Target, an FAD-binding PCMH-type domain-containing protein: MKPPHFEYHAPTSVEEACALLSSLEDAKVLAGGQSLVPLLNFRLARPAHLVDINRIPNLDRIYERDGGVAVQALARQADVEDSQLAARRCPLLVSAVRLVAHRVIRNRGTVCGSLAHADPASELPAVLLALRGHVVARSTRGSRIIPAGDFFTGVMETRLAHDELLVEAWFPASTGRFAIAEESRRHGDFALAGAVRYGDRLALFGVAPTPVLADRIDPTHGLQPSGDLEASPEFRLHLVRVLTEKVFAA

Starting design, a 93-residue minibinder: GDDDDDFSRDDWKDYYFFMIETALRYFKYEIRHAKKNKKKGGDLERLKEQLEELLRDFRFYARFFGDDDDDDTRDYFDDSDDELMWLLRLLNI

Predicted structure:
Amino acid sequence: MKPPHFEYHAPTSVEEACALLSSLEDAKVLAGGQSLVPLLNFRLARPAHLVDINRIPNLDRIYERDGGVAVQALARQADVEDSQLAARRCPLLVSAVRLVAHRVIRNRGTVCGSLAHADPASELPAVLLALRGHVVARSTRGSRIIPAGDFFTGVMETRLAHDELLVEAWFPASTGRFAIAEESRRHGDFALAGAVRYGDRLALFGVAPTPVLADRIDPTHGLQPSGDLEASPEFRLHLVRVLTEKVFAA
Amino acid sequence: GDDDDDFSRDDWKDYYFFMIETALRYFKYEIRHAKKNKKKGGDLERLKEQLEELLRDFRFYARFFGDDDDDDTRDYFDDSDDELMWLLRLLNI
């Protein structure tokens, strides 16, 4: 099956990209393409327009600000994995990136793309939440900061407006006690459940429509995970308890 | 020497399985959302048609990878086929 017809745009500046997103109906941003391209190939996403940001210069930096790590829209997951800055300032982020899929995927996939896709089982949204990070959105109206606690609103849904480009994610320093653990069916697959610990904070992924903060003592409180062929809701709740113990034992 | 002209057979399998898993997760979420919110019958029928097309494409690709590979690769394809069929049953087909 081949992808549906769409119009392709390759802006060379953030301003041009934002103008396109503001004026076009039914447009999707193409960055790393690791979430979007499969959906196009199987006709599960049928946007009228693709706005390819890969030709925008100076949008792939990984840099220090406010003691933490800023990761721009085109910074690849593999570049973060290899970043000495990220390893020093935010080792939790590096640990989490290593759990994302396989290296071949991380070579093209972006951190910001994973956050914008917001799959409930994704690792990076939970890390952003656990660290109380934020994202930066640009539009023709300017820039705004969206805290992690406000950004993820549902299954593959975020506070990002249709005319906004996610240009940067900021991860606070994670030099204190941290851990991340997940259980998956196969190496490289999306997690059945996962837990992120930083200090006394716990964030869970794979067990709710969004990443959620949870209580270390009663981590399954209020959770109603979905069941599927590979894991019952009860098994996912069991995994939450096991993974919570694991990340706090580290 | 032979870096990325050598996109290995394992690299291609990892990439394809990631693509299939991404599509399966999309379907899983969309079907559950449509059924929970009692979406119109037209929306559910569209999801069914898309899932049937995905199953046909998946089975076509499975012959390219599964026939040449070990038992673990065949298990991946069989597990994915089972999940696709399970999703079709959720649509009451």

The binder's first helix lay across a largely hydrophobic site that included target P38, F42, L44, I105 and F190. Its second helix met target F42 and its neighbours, while the third reached a charged edge at target R186 and D228. All structures and binding outcomes here were computed, and none was checked by experiment.

## Variant 1: F7Y/R46Q

F7Y/R46Q left predicted binding about the same as in the starting design. Binder loop residue 7 lost its contact with target V104, while binder Q46 replaced a like-charge approach to target R46 with a hydrogen bond. These changes may have cancelled or mattered little, and neither was kept.

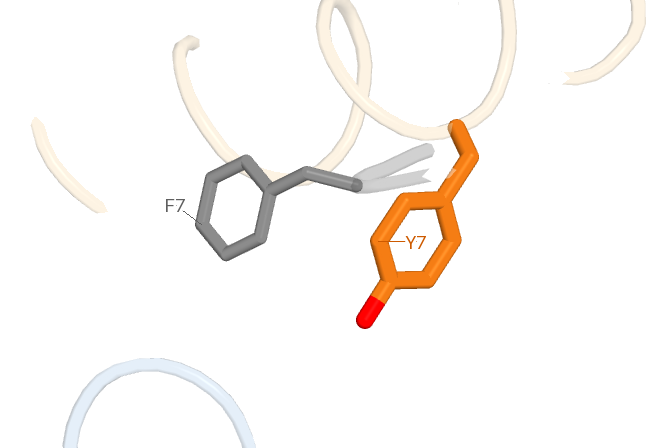
F7Y, with the old side chain in gray overlaid on the new pose in orange; target residues, blue in other close-ups, are too distant to appear. These views use one predicted model apiece and draw its polar contacts as dashes; some don't hold up in repeat predictions, and the text doesn't count them.

## Variant 2: I20V/Q50R

The predicted effect of I20V/Q50R was neutral. The shorter V20 on helix 1 no longer reached target F42. On helix 2, R50 lay against target R43 and L44, but gave up a backbone hydrogen bond and brought positive charge near target R46. The starting sequence remained the working design.

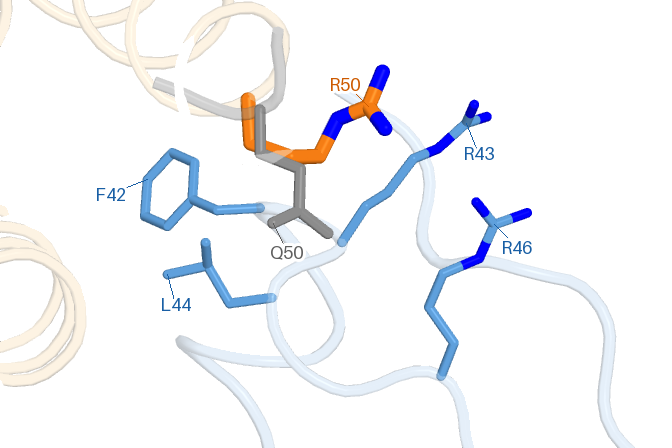
Q50R beside target F42, R43, L44 and R46.

## Variant 3: F27L/Y76F

F27L/Y76F was predicted to bind more tightly and became the working design. Both positions kept their partners, L27 on target L44 and F76 on target R186. Elsewhere, binder E21 gained a hydrogen bond to the backbone of target F190, and binder E53 moved from target M1 to R43. The smaller side chains may have let the helices settle better, though neither substitution was tested alone.

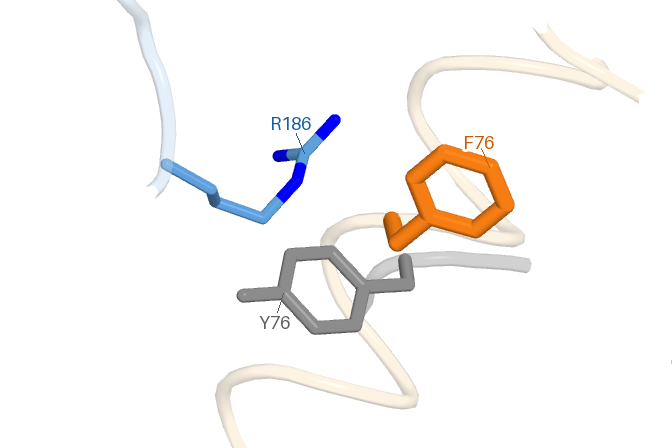
Y76F beside target R186.

## Variant 4: R25Q/E53D/F76Y/D79S

With R25Q/E53D/F76Y/D79S, predicted affinity was essentially unchanged, and the working design stood. Salt bridges from binder positions 25, 53 and 79 disappeared, but Q25 still rested on target F190 and S79 hydrogen-bonded to target R185. Those ion pairs appeared dispensable here, perhaps offset by new contacts such as binder Y26 with target M156.

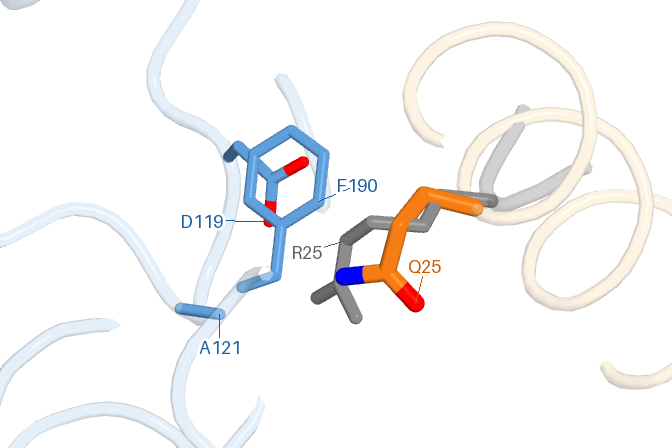
R25Q with target D119, A121 and F190.

## Variant 5: I20M/E21A/R25S/L27R

Predicted binding was far weaker for I20M/E21A/R25S/L27R, and the binder could not be placed reliably. Binder E21 and R25 had both leaned on target F190, and L27 on target L44. Shortening the first pair and putting a charge at a hydrophobic contact could each have contributed.

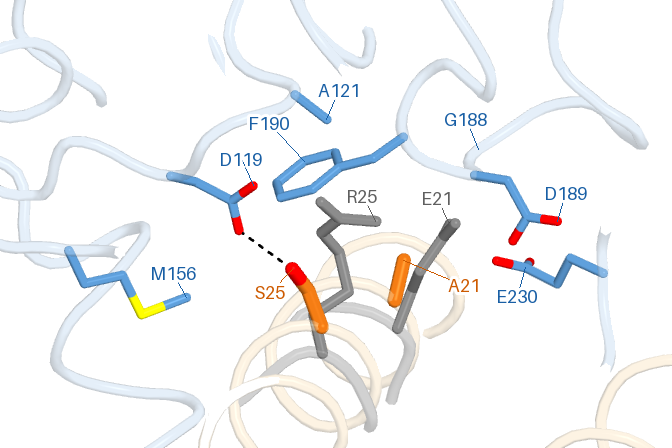
R25S and E21A with target residues including D119, D189, F190 and E230.

## Variant 6: Y15I/L27W

Y15I/L27W had a negative predicted effect. I15 kept contact with target I105 and added V104, while W27 stayed on target L44. However, binder Q50, E53 and D57 lost their packing against target L44, R43 and F42, respectively. The bulky tryptophan may have displaced helix 2, although a cost from Y15I could not be excluded.

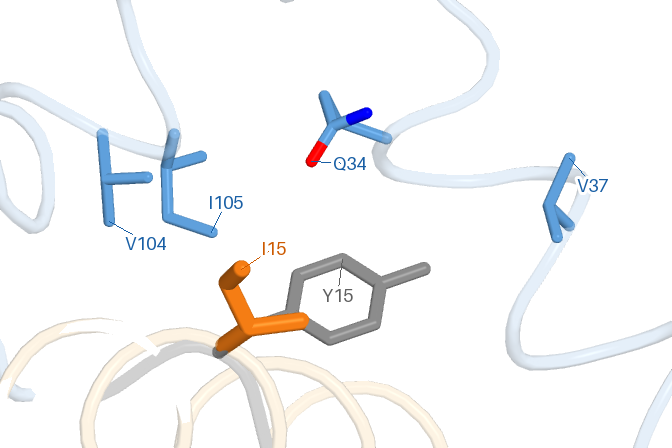
Y15I among target Q34, V37, V104 and I105.

## Variant 7: F18K/E21K/R25F/R32Q

F18K/E21K/R25F/R32Q gave much lower predicted affinity, with no dependable bound structure. Binder F18 had nestled among target Q34, A101, I105 and F190, a mostly nonpolar setting likely to suit lysine poorly. Polar contacts from binder E21, R25 and R32 were also at stake, so no single cause emerged.

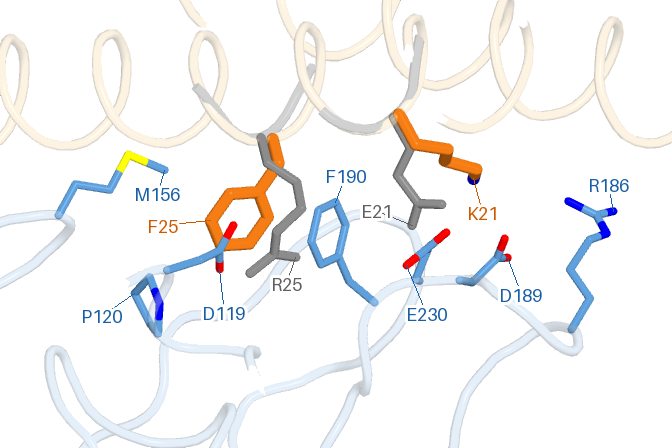
R25F and E21K with target residues including D119, R186, D189 and F190.

## Variant 8: R25W/F76W

R25W/F76W was predicted to bind far more weakly, and its placement was uncertain. Previously, R25 had contacted target D119 and F190, and F76 had lain against target R186. Since Q25 had been tolerated, crowding by either tryptophan seemed a likelier cause than the missing salt bridge.

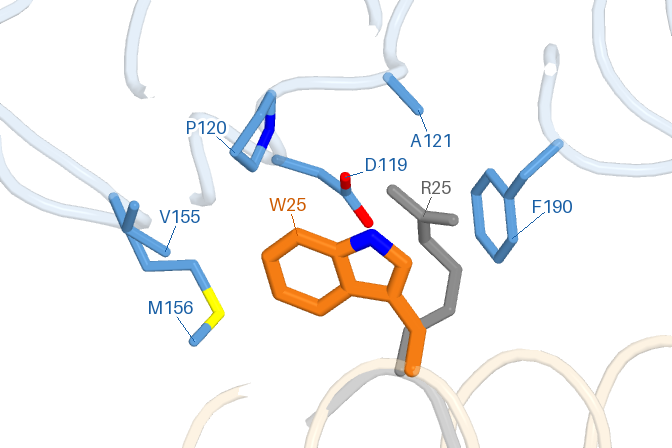
R25W with target residues including D119, P120, M156 and F190.

## Variant 9: E53F/L54F/D57Q/I93Q

Predicted binding was stronger with E53F/L54F/D57Q/I93Q, and all four substitutions entered the working design. On helix 2, F53 traded a salt bridge with target R43 for packing against both F42 and R43. Binder F54 and Q57 stayed on target F42, while terminal residue 93 had no lasting contact before or after. A more aromatic, less charged surface around F42 plausibly helped, but the contributions were not separated.

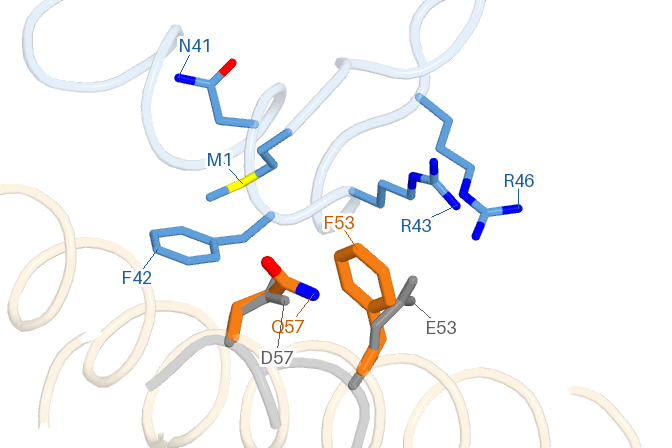
E53F and D57Q with target M1, N41, F42, R43 and R46.

## Variant 10: E21Y/A23S

The predicted effect of E21Y/A23S was strongly negative. Y21 removed an acid from beside target D189 and E230 and hydrogen-bonded to E230, but lost the bond to the F190 backbone. S23 put a hydroxyl against target F42, and binder T22 slipped off target P38. The backbone bond may have been worth more than the charge relief, or serine may have suited F42 poorly.

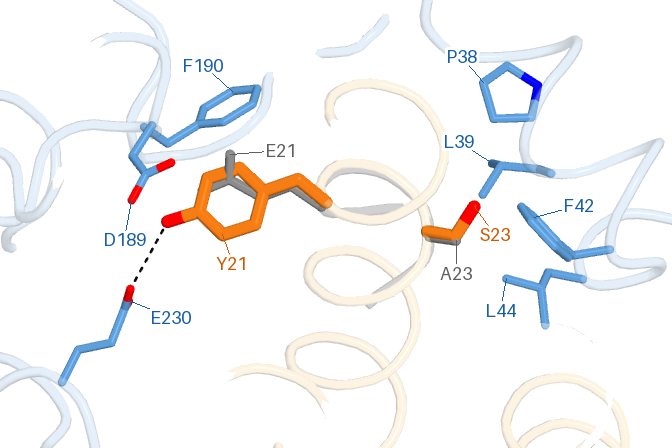
E21Y and A23S with target residues including P38, F42, D189, F190 and E230.

## Variant 11: I20T/R46K

I20T/R46K lowered predicted affinity. Binder residue 20 only grazed target F42 in either form, and residue 46 had no stable partner. Binder Y61 lost contact with F42, but the substituted positions themselves offered no clear explanation.

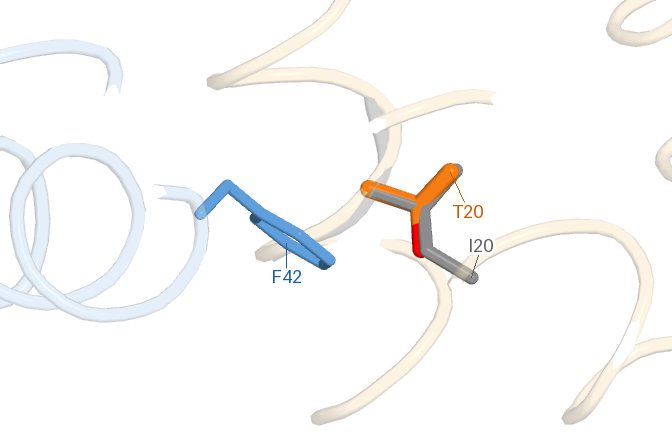
I20T beside target F42.

## Variant 12: F18Y/D72A

F18Y/D72A made no appreciable difference to predicted binding and was not carried forward. Y18 retained the ring's contacts with target Q34, A101, I105 and F190, suggesting room for a hydroxyl. On helix 3, A72 largely withdrew from target R186 at little apparent cost.

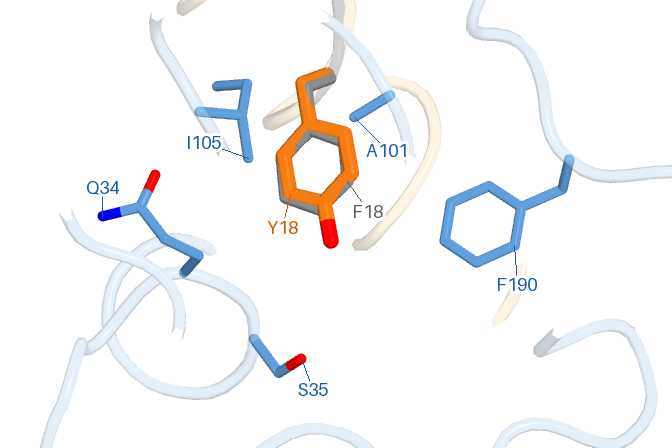
F18Y among target Q34, S35, A101, I105 and F190.

## Variant 13: Y15F/E21K/Y29P/Q57V

For Y15F/E21K/Y29P/Q57V, predicted binding was much weaker. K21 formed a salt bridge with target E230 but lacked the hydrogen bond to the F190 backbone. P29 kept target V155 while losing P120 and M156, and proline could also have distorted helix 1. F15 only brushed target I105, whereas V57 stayed on F42. Several losses probably added together.

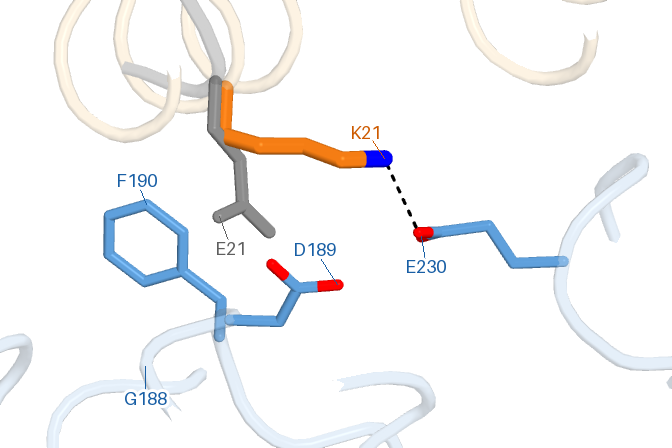
E21K with target G188, D189, F190 and E230.

## Variant 14: K28V/Q57M

K28V/Q57M sharply lowered predicted affinity. Valine could not replace the salt bridges from K28 to target D228 and E230, while M57 remained on target F42. Binder M19, T22 and Y29 lost contact with target F42, P38 and P120, respectively. Helix 1 may have shifted through loss of its charged anchor, the new methionine, or both.

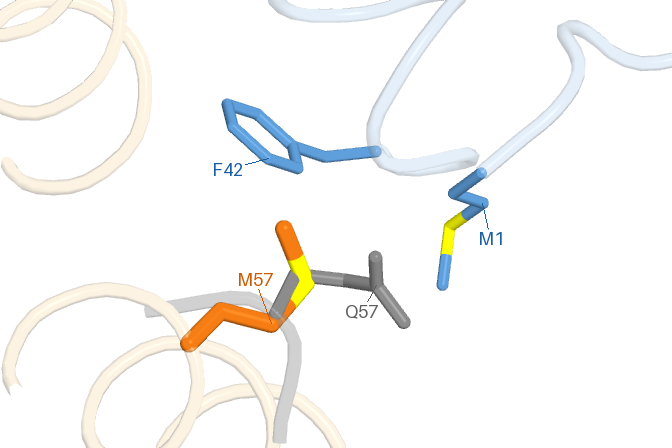
Q57M beside target M1 and F42.

## Variant 15: M19F/T22I/R25Y/Y26L

M19F/T22I/R25Y/Y26L had a large negative predicted effect and yielded no trustworthy pose. The original residues formed the middle of helix 1's binding face, covering target P38, L39, F42, L44 and F190. Reshaping them together probably spoiled the fit, though the responsible positions remained unknown.

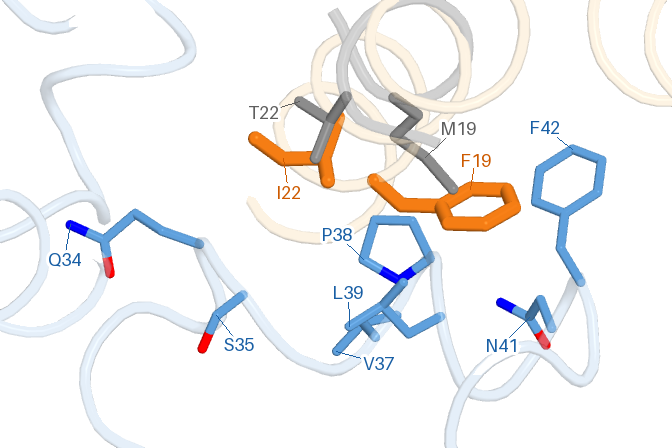
M19F and T22I with target residues including P38, L39, N41 and F42.

## Final design and target preferences

Variant 9 was the best overall, carrying F27L/E53F/L54F/D57Q/Y76F/I93Q, and was predicted to bind far more tightly than the start.

Final sequence: GDDDDDFSRDDWKDYYFFMIETALRYLKYEIRHAKKNKKKGGDLERLKEQLEFFLRQFRFYARFFGDDDDDDTRDFFDDSDDELMWLLRLLNQ

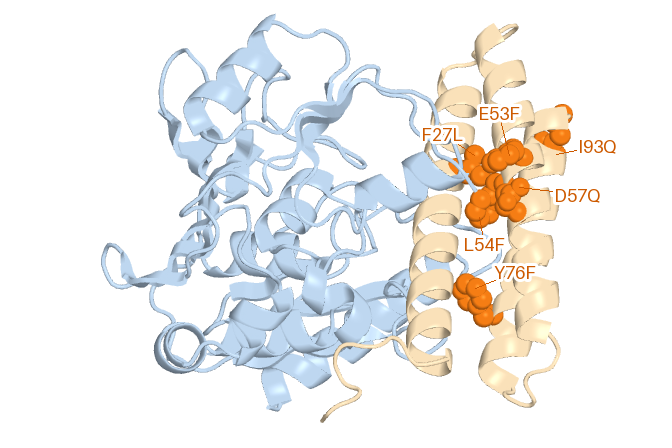
The final complex, with the target in pale blue, the binder in pale orange and side chains that differ from the start as orange spheres.

The predictions favored an interface carried by binder helix 1. It had an aromatic ring, F or Y, at position 18 against target I105 and F190, and Y29 against target P120, V155 and M156. Binder M19, T22, A23, Y26 and a modestly sized L27 covered the hydrophobic stretch from target P38 to L44. The polar residues that seemed most worth keeping were E21, bonded to the target F190 backbone, and K28, paired with target D228 and E230. Position 25 accepted R or Q.

On the supporting helices, the predictions favored F53, F54 and neutral Q57 around target F42, with F or Y at 76 against target R186. They disfavored variants that replaced binder E21 or K28, or introduced positive charge at 18 or 27, threonine at 20, aromatic rings at 25, tryptophan at 27 or 76, or proline at 29. Every variant combined substitutions, so these preferences for individual positions remained inferences.